# Reshaping a nanobody against a DUF1292 protein

Our target is the DUF1292 domain-containing protein from Negativicoccus succinicivorans.

Target sequence: MNDTEVKERLAELGVVETEAEDEVLLVQDFADGRYAVITDSEGRAPETFAEELYWTLYADDGEFLWTVTIQDGAALADLLAAGAGDEDLITRMSDLRAKNTEEFLNRQ

Starting nanobody, numbered sequentially rather than by an antibody scheme: QVQLQESGGGLVQPGGSLRLSCAASGFTISTNDMYWVRQAPEKGLEWVSTIYVDTGKTYYKESVKGRFTVSRDNAKNTLYLQMNSLKPEDAAQYYCATGSLSGGKIKLSYRGQGTQVTVSS

Here is the predicted structure of the unmutated complex.
């Protein structure tokens, strides 16, 4: 899946481009007012979806909650497509964060 | 604005102890995975310890296990690293951080300025 196909798939799954200050951000809103921002390693909207992405959850007032590393844009799209609602998705993202931590620790 | 400020570093003899502190503002440490990482001169960033948000479970690099203890005081929004039985190999700039761990890579969303630990022999 190329970057254009990934971007289109993410848009169909509710990831929208939004303007904040001087930048365009990739944002996913949740019904309770929380939102996630999807970035590259520099904290910007990704220019490619073939590399690691960072999915960061914020409270409705903008407070940073936590972040998880996603392998690439196709993996992100698969996670979003498998969701059975906001809490299911957020729980699976938290589970992925725990799995990533365990995998990191196993390599140390 | 998220800020992390480390303190408690210093000069210690081998076998000595230090307690590092990390005061956080702009977010809640008890709802985040928190890390201690360190960097020695001419070396890359090295993961030291993690306290996991959901369970409070702690994890340590093998070389510090049994000597270092990570903890937090939620009321003060402060993370700690108790370092005992310090070795020359432990000398480094120590940072508290939050972010994401994956593969063999540490992605820091936020970190402090660091605090220096020096172990003289």
């Amino acid at each position: 899946m190329n970057d254009t196909e990934v971007k289109e798939r993410l848009a169909e799954l509710g990831v929208v481009e939004t303007e904040a200050e001087d930048e365009v951000l990739l944002v996913q809103d949740f019904a309770d007012g929380r939102y996630a921002v999807i970035t590259d390693s520099e904290g910007r909207a990704p220019e490619t979806f073939a590399e690691e992405l960072y999915w960061t959850l914020y409270a409705d007032d903008g407070e940073f909650l936590w972040t998880v590393t996603i392998q690439d844009g196709a993996a992100l799209a698969d996670l979003l497509a498998a969701g059975a609602g906001d809490e299911d998705l957020i729980t699976r993202m938290s589970d992925l964060r725990a799995k990533n931590t365990e995998e990191f620790l196993n390599r140390q | 604005q998220v800020q992390l400020q480390e303190s408690g570093g210093g000069l210690v003899q081998p076998g000595g102890s230090l307690r590092l502190s990390c005061a956080a503002s702009g977010f809640t440490i008890s709802t985040n995975d928190m890390y201690w990482v360190r960097q020695a001169p001419e070396k890359g960033l090295e993961w030291v310890s993690t306290i996991y948000v959901d369970t409070g479970k702690t994890y340590y690099k093998e070389s510090v296990k049994g000597r270092f203890t990570v903890s937090r005081d939620n009321a003060k929004n402060t993370l700690y690293l108790q370092m005992n039985s310090l070795k020359p190999e432990d000398a480094a700039q120590y940072y508290c951080a939050t972010g994401s761990l994956s593969g063999g890579k540490i992605k820091l969303s936020y970190r402090g300025q660091g605090t220096q630990v020096t172990v003289s022999s």

Every structure here is a computed model, so every effect on binding is a prediction and not a measurement.

## Round 1

We begin with three changes to the nanobody: Val53→Phe in CDR2, and Ser100→His and Ser102→Phe in CDR3. The variant is predicted to bind more weakly than the starting design, which remains our reference. Binder Ser100 hydrogen-bonds to target Thr69, and binder Ser102 to target Glu52. Rings might disturb those bonds, but the variant has no reliable pose to inspect.

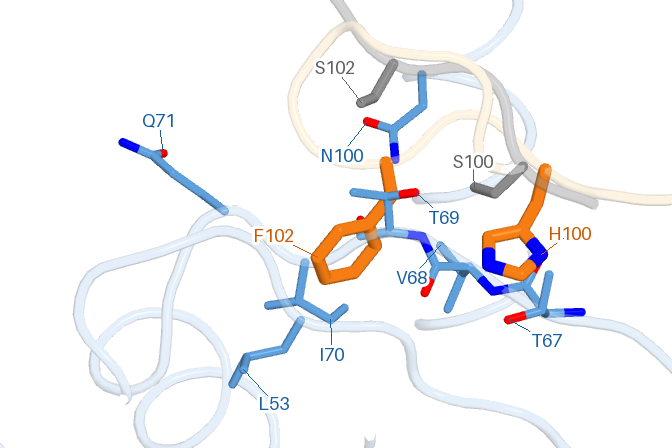
Ser100→His and Ser102→Phe are laid onto the earlier pose, with old side chains in gray, new ones in orange and target residues, including Thr67, Thr69 and Gln71, in blue. These views use one predicted model apiece and draw its polar contacts as dashes; a bond that most other predictions lack is treated as absent in the text.

## Round 2

Now we pair Val53→Phe with Ile106→Leu, and predicted binding is greatly reduced. In the reference, Val53 only grazes target Arg97, while Ile106 in CDR3 rests on target Phe104. Leucine branches farther from the backbone and may fit that ring less well, though no dependable complex emerges to show it.

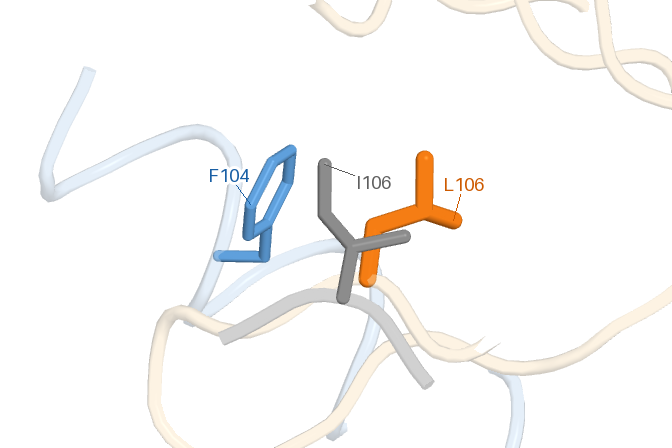
Ile106→Leu is shown beside target Phe104.

## Round 3

Next come Ser100→Phe, Ser102→Phe and Lys107→Arg, all in CDR3. This combination is predicted to bind far worse. It removes both serine hydroxyls and replaces a lysine that lies against target Ser41 and Tyr54. With its placement uncertain, we cannot say which loss matters.

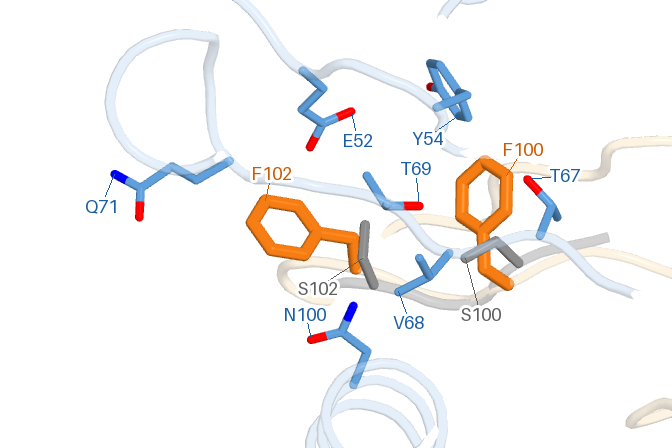
Ser100→Phe and Ser102→Phe appear with target residues including Glu52, Tyr54 and Thr69.

## Round 4

Take Thr31→Ile in CDR1 together with Val53→Phe. The pair is predicted to improve binding and becomes the reference. Both old residues hardly reach the target. Now Ile31 sits against target Leu65 and makes a backbone hydrogen bond to target Arg97, while Phe53 leans on that same arginine. Binder Asn32 also gains contact with target Trp66.

Arginine offers a hydrocarbon stem and a flat end, both good partners for a ring. Larger nonpolar side chains plausibly fill a gap here, although the two changes must share the credit.

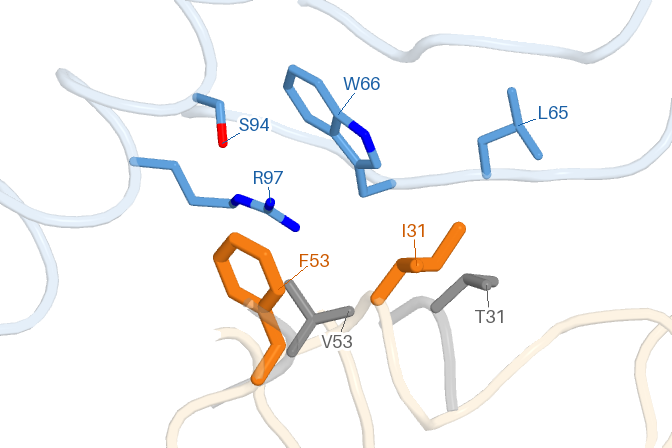
Thr31→Ile and Val53→Phe are shown with target Leu65, Trp66, Ser94 and Arg97.

## Round 5

On that background we try Gly26→Tyr and Ser109→Thr. Predicted binding is reduced, so neither is kept. Before and after, these positions only skim the target, position 26 near its Glu63 and position 109 near its Thr67. Elsewhere, binder Ser100 trades its packing against target Thr67 and Val68 for target Tyr54, and contacts appear with target Asn100 and Thr101. This mixed picture gives no clear explanation.

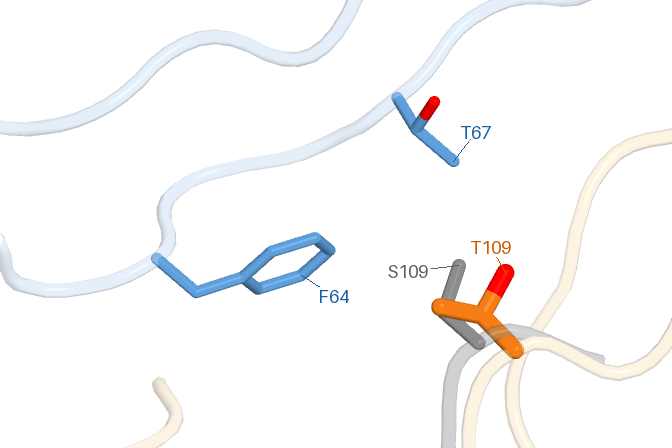
Ser109→Thr is shown near target Phe64 and Thr67.

## Round 6

What about Gly26→Tyr, Phe27→Tyr and Phe53→Gln? Together they are predicted to impair binding severely, leaving no trustworthy pose. Gly26 is peripheral, but Phe27 meets target Phe64 and Phe53 covers target Arg97. Making both of those contacts more polar may be the cost.

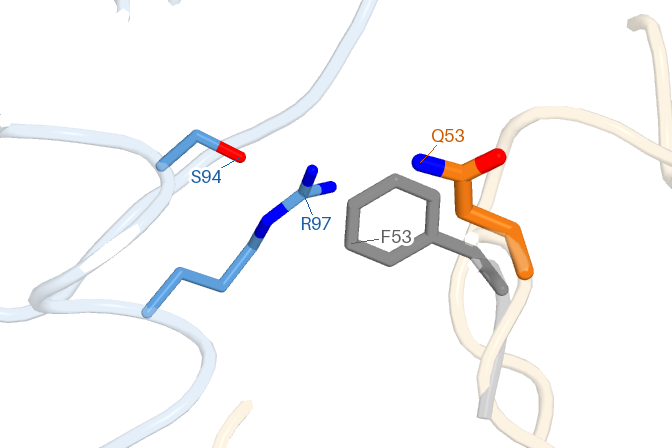
Phe53→Gln is laid onto the earlier pose beside target Ser94 and Arg97.

## Round 7

Back in CDR3, we combine Ser102→Phe with Lys107→Gln, and the variant is predicted to bind much more weakly. Ser102 normally bonds to target Glu52 and touches target Thr69, while Lys107 lies along target Ser41 and Tyr54. The variant cannot be placed with confidence, perhaps because both supports for the loop are altered at once.

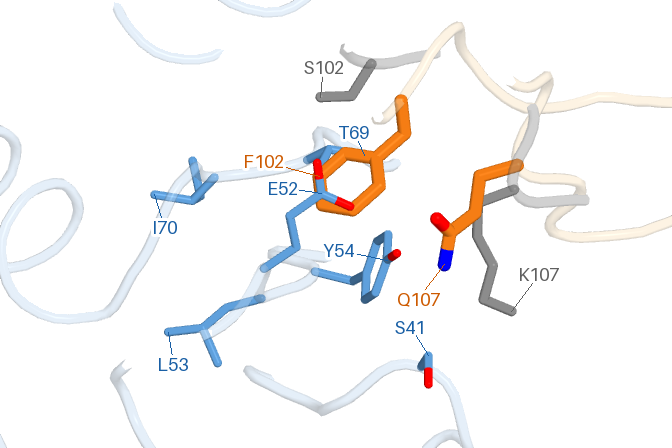
Ser102→Phe and Lys107→Gln are overlaid on the earlier pose near target Ser41, Glu52, Tyr54 and Thr69.

## Round 8

This time Ser102→Phe comes with Tyr52→Ile in CDR2. Predicted binding is essentially unchanged, and the reference stays. Ile52 keeps the tyrosine's contacts with target Ala98 and Thr101 and adds target Glu102. Phe102 leaves the serine's partners for target Tyr54 and Thr67.

The whole pose shifts. Among the gains is a salt bridge from binder Asp33 to target Arg97, but CDR1 loses its hydrogen bonds to target Leu65 and Arg97 and its packing against target Phe64. The exchanges seem to cancel.

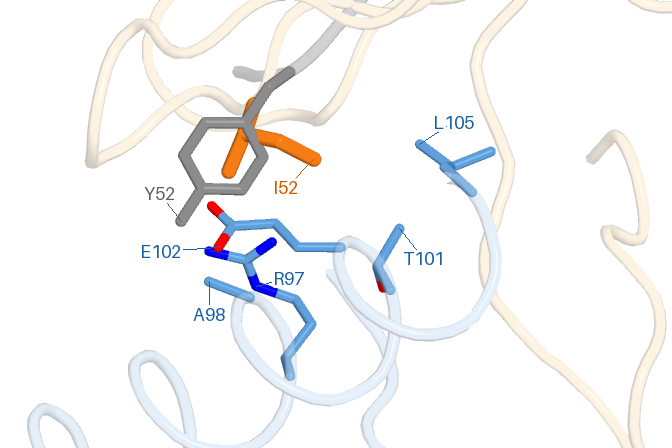
Tyr52→Ile is shown with target Arg97, Ala98, Thr101, Glu102 and Leu105.

## Round 9

Consider Ser100→His with Lys107→Gln. This design is predicted to bind far worse. In the reference, Ser100 nestles against the target strand at Thr67, Val68 and Thr69, and Lys107 reaches target Ser41 and Tyr54. No reliable pose tells us what the replacements do, so the cause stays open.

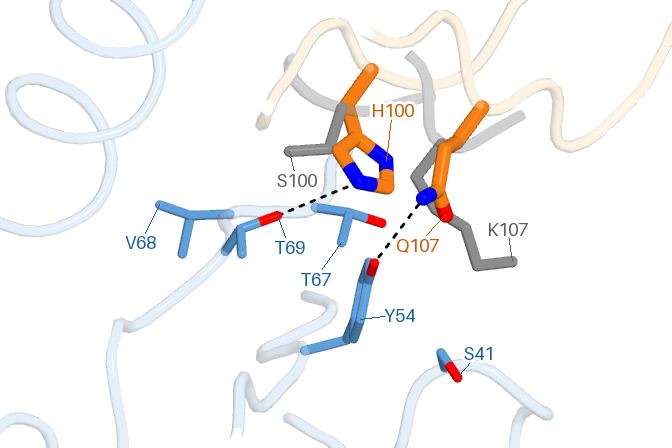
Ser100→His and Lys107→Gln appear with target Ser41, Tyr54, Thr67, Val68 and Thr69.

## Round 10

Here the changes are Asn32→Leu, Lys105→Arg and Tyr110→Val, and predicted binding is sharply reduced. Asn32 hydrogen-bonds to the backbone of target Leu65, Lys105 forms a salt bridge with target Glu52, and Tyr110 meets target Phe64. A leucine side chain cannot hydrogen-bond, and valine lacks tyrosine's reach. Either could matter, but the modeled complex is too uncertain to tell.

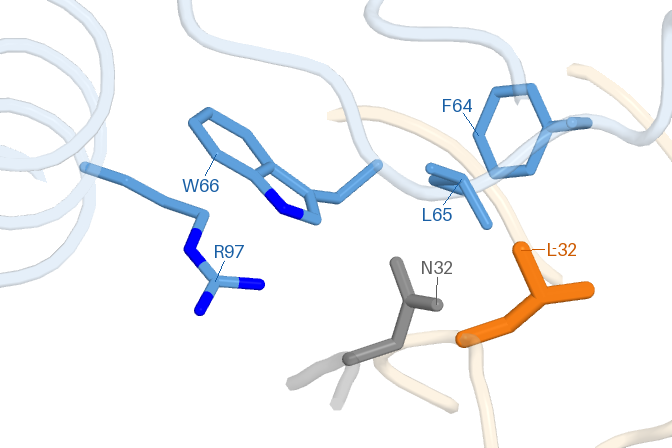
Asn32→Leu is shown among target Phe64, Leu65, Trp66 and Arg97.

## Round 11

We turn to Ser100→Thr and Ser102→Phe, which are predicted to impair binding greatly. Threonine retains a hydroxyl that could bond to target Thr69, but its extra methyl might crowd the strand, while phenylalanine gives up the hydroxyl near target Glu52. Without a settled pose, that remains conjecture.

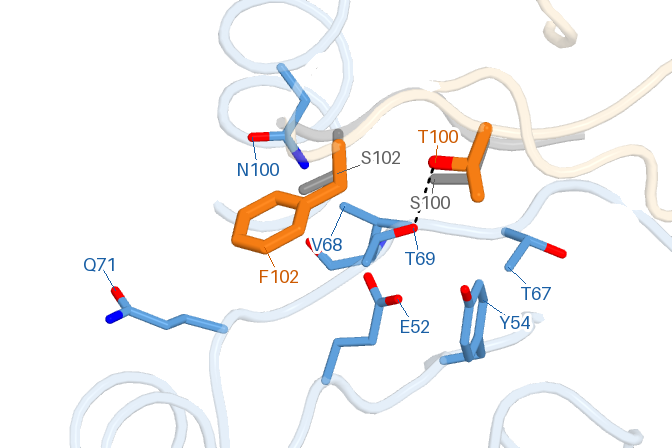
Ser100→Thr and Ser102→Phe appear with target residues including Glu52, Thr67 and Thr69.

## Round 12

Now two leucines go in, Phe53→Leu and Gly103→Leu. The result is predicted to bind much more weakly, with no convincing placement. We remove the ring from target Arg97 and replace a glycine whose backbone hydrogen-bonds to target Arg107. Glycine permits turns that leucine resists, so the shape of CDR3 may also suffer.

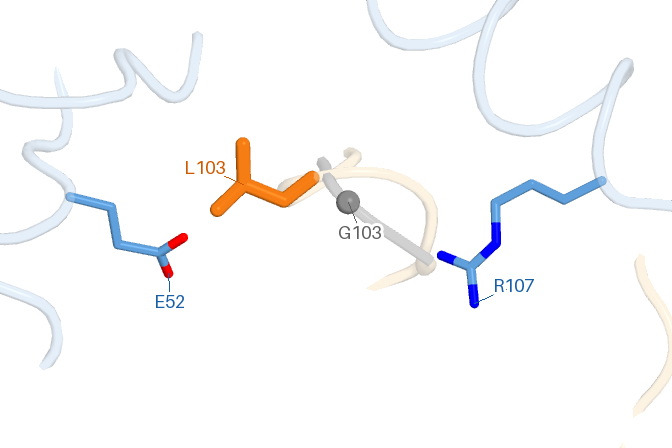
Gly103→Leu is shown with target Glu52 and Arg107.

## Round 13

Our next pair is Leu101→Val and Lys105→Thr. This variant is predicted to bind more tightly, and we carry both changes forward. Val101 preserves leucine's packing against target Thr101 and Phe104, then adds packing and a backbone hydrogen bond with target Asn100. Binder Asp33 also reaches target Thr101.

Notice what is given up. Thr105 merely brushes target Phe104, the lysine's salt bridge to target Glu52 is gone, and so is the bond from binder Gly103 to target Arg107. Perhaps the shorter side chains together seat the loop against the helix well enough to compensate.

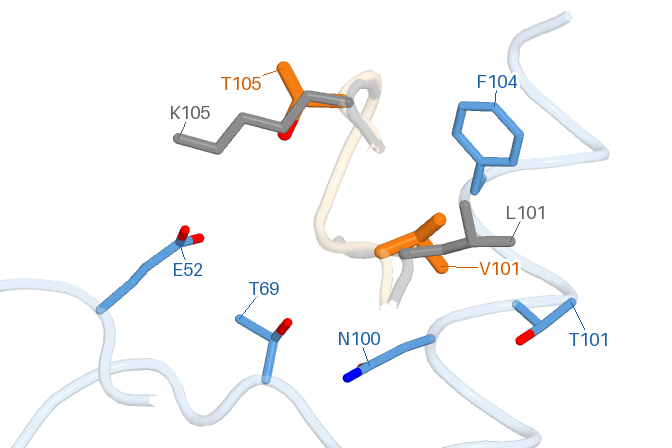
Leu101→Val and Lys105→Thr are shown with target Glu52, Thr69, Asn100, Thr101 and Phe104.

## Round 14

From this reference we try Phe53→Thr and Val101→Tyr. Predicted binding is greatly reduced, and the pose becomes unreliable. Threonine offers target Arg97 much less surface than a ring does. Tyrosine, meanwhile, may be too large for the spot where valine meets target Asn100, Thr101 and Phe104.

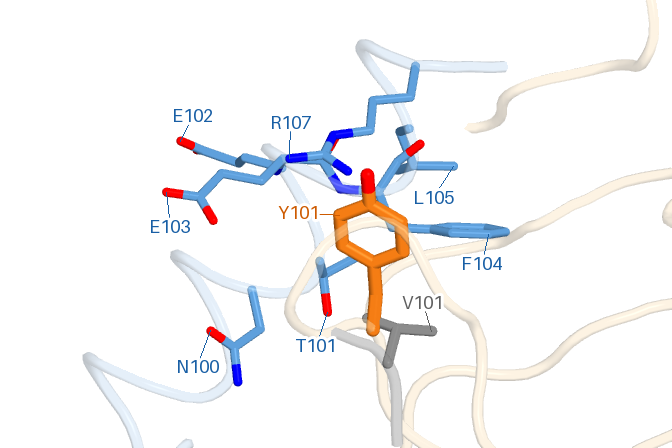
Val101→Tyr is laid onto the earlier pose beside target residues including Asn100, Thr101 and Phe104.

## Round 15

Suppose we make Phe53→Tyr and Ile106→Leu. The design is predicted to bind far worse. Tyr53 still rests on target Arg97 and Leu106 on target Phe104, yet other contacts slip. Binder Asp33 leaves target Thr101, binder Ser100 leaves target Val68, and binder Val101 loses its bond to target Asn100.

Small differences in shape may therefore spread across this interface. Both variants containing Leu106 have fared badly, which casts suspicion on it without isolating it.

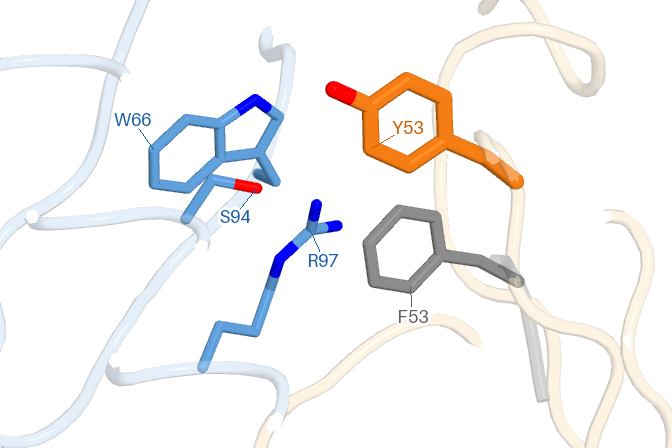
Phe53→Tyr is shown beside target Trp66, Ser94 and Arg97.

## Round 16

We now combine Gly56→Asp with Ser100→His and Lys107→Gln. These are predicted to impair binding, so the reference holds. Position 56 makes no lasting target contact either way. His100 touches target Tyr54 and Thr67 but lacks serine's hydrogen bond to target Thr69, and Gln107 scarcely reaches target Tyr54.

The backbone bond of binder Val101 moves from target Asn100 to target Thr69, and framework Trp47 loses target Phe104. Although binder Ser102 gains a bond to target Tyr54, the hold on the helix appears to loosen.

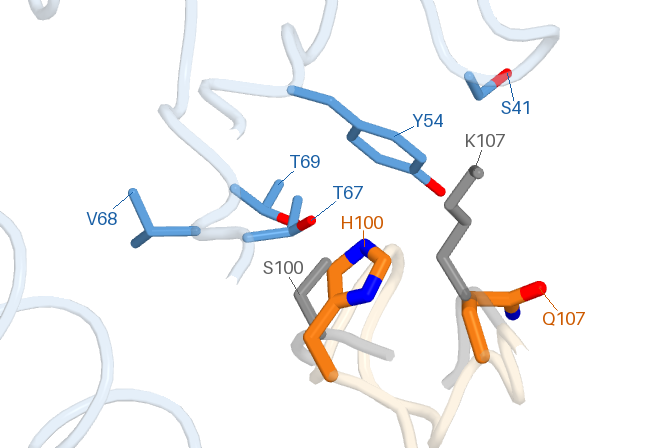
Ser100→His and Lys107→Gln are drawn with target Ser41, Tyr54, Thr67, Val68 and Thr69.

## Round 17

Take Asp54→Phe in CDR2 with Ser100→His and Ser102→Phe. This variant is predicted to bind much more tightly and becomes the reference. Where Asp54 had no stable partner, Phe54 meets target Ala98. His100 keeps a hydrogen bond to target Thr69 while packing against target Tyr54, Thr67, Val68 and Thr69. Phe102 exchanges serine's hydrogen bond for packing across target Glu52, Thr69 and Gln71.

The neighbors adjust too. Binder Tyr52 gains target Glu102 and Leu105, binder Lys107 leaves target Ser41 and Tyr54 for a salt bridge with target Glu52, and binder Ile31 loses target Leu65.

Recall that the same two CDR3 changes accompany weaker predicted binding in round 1. This design differs from that one by Ile31, Phe54, Val101 and Thr105, so the value of the rings seems to depend on how the rest of the nanobody is seated.

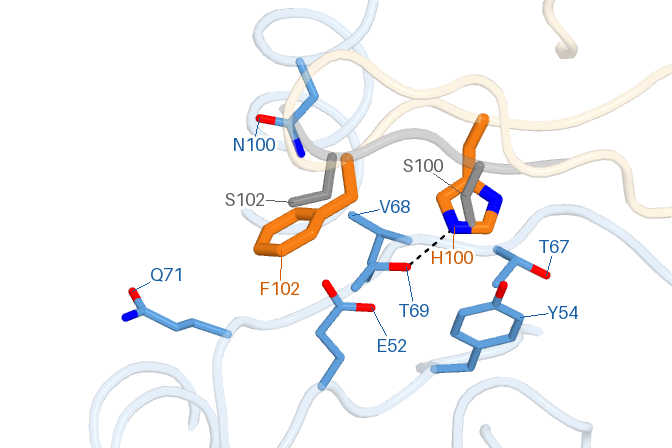
Ser100→His and Ser102→Phe are shown with target residues including Glu52, Tyr54, Thr67, Thr69 and Gln71.

## What this target wants

The best design overall comes from round 17 and is predicted to bind far better than the start, with a confidently modeled interface. It carries Thr31→Ile, Val53→Phe, Asp54→Phe, Ser100→His, Leu101→Val, Ser102→Phe and Lys105→Thr.

Final nanobody: QVQLQESGGGLVQPGGSLRLSCAASGFTISINDMYWVRQAPEKGLEWVSTIYFFTGKTYYKESVKGRFTVSRDNAKNTLYLQMNSLKPEDAAQYYCATGHVFGGTIKLSYRGQGTQVTVSS

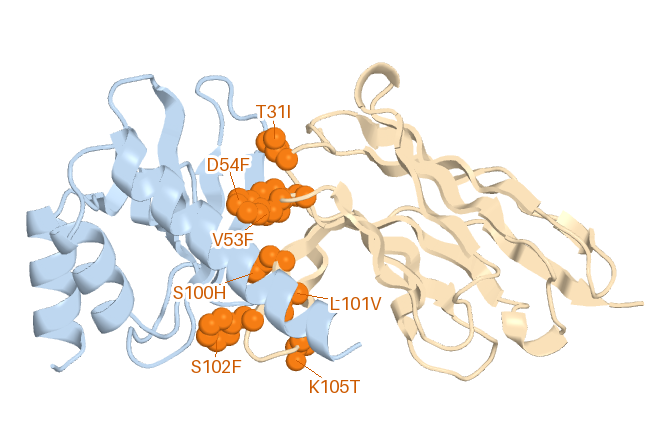
The whole final complex is shown with the target in pale blue, the binder in pale orange and the side chains that differ from the start as orange spheres.

Along the target helix from Arg97 to Leu105, the predictions favor aromatic and nonpolar cover. The binder supplies rings at positions 52, 53 and 54, a compact Val101, and Ile106, supported by Trp47 and Tyr59.

Around the target strand, they favor packing combined with well-placed hydrogen bonds. Binder Phe27 and Tyr110 meet target Phe64, binder Asn32 bonds to the backbone of target Leu65, and binder His100 and Phe102 cover target Thr69. On either side, the backbone of binder Ile31 bonds to target Arg97, and binder Lys107 provides a positive charge for target Glu52.

They disfavor designs that replace binder Phe53 or Lys107, put leucine at 103 or 106, or enlarge position 101 to tyrosine, although each of those changes comes in company and none is convicted alone. Above all, the predictions favor judging changes in combination: rings at binder positions 100 and 102 pay off only in the design that also has the reshaped contacts along the helix.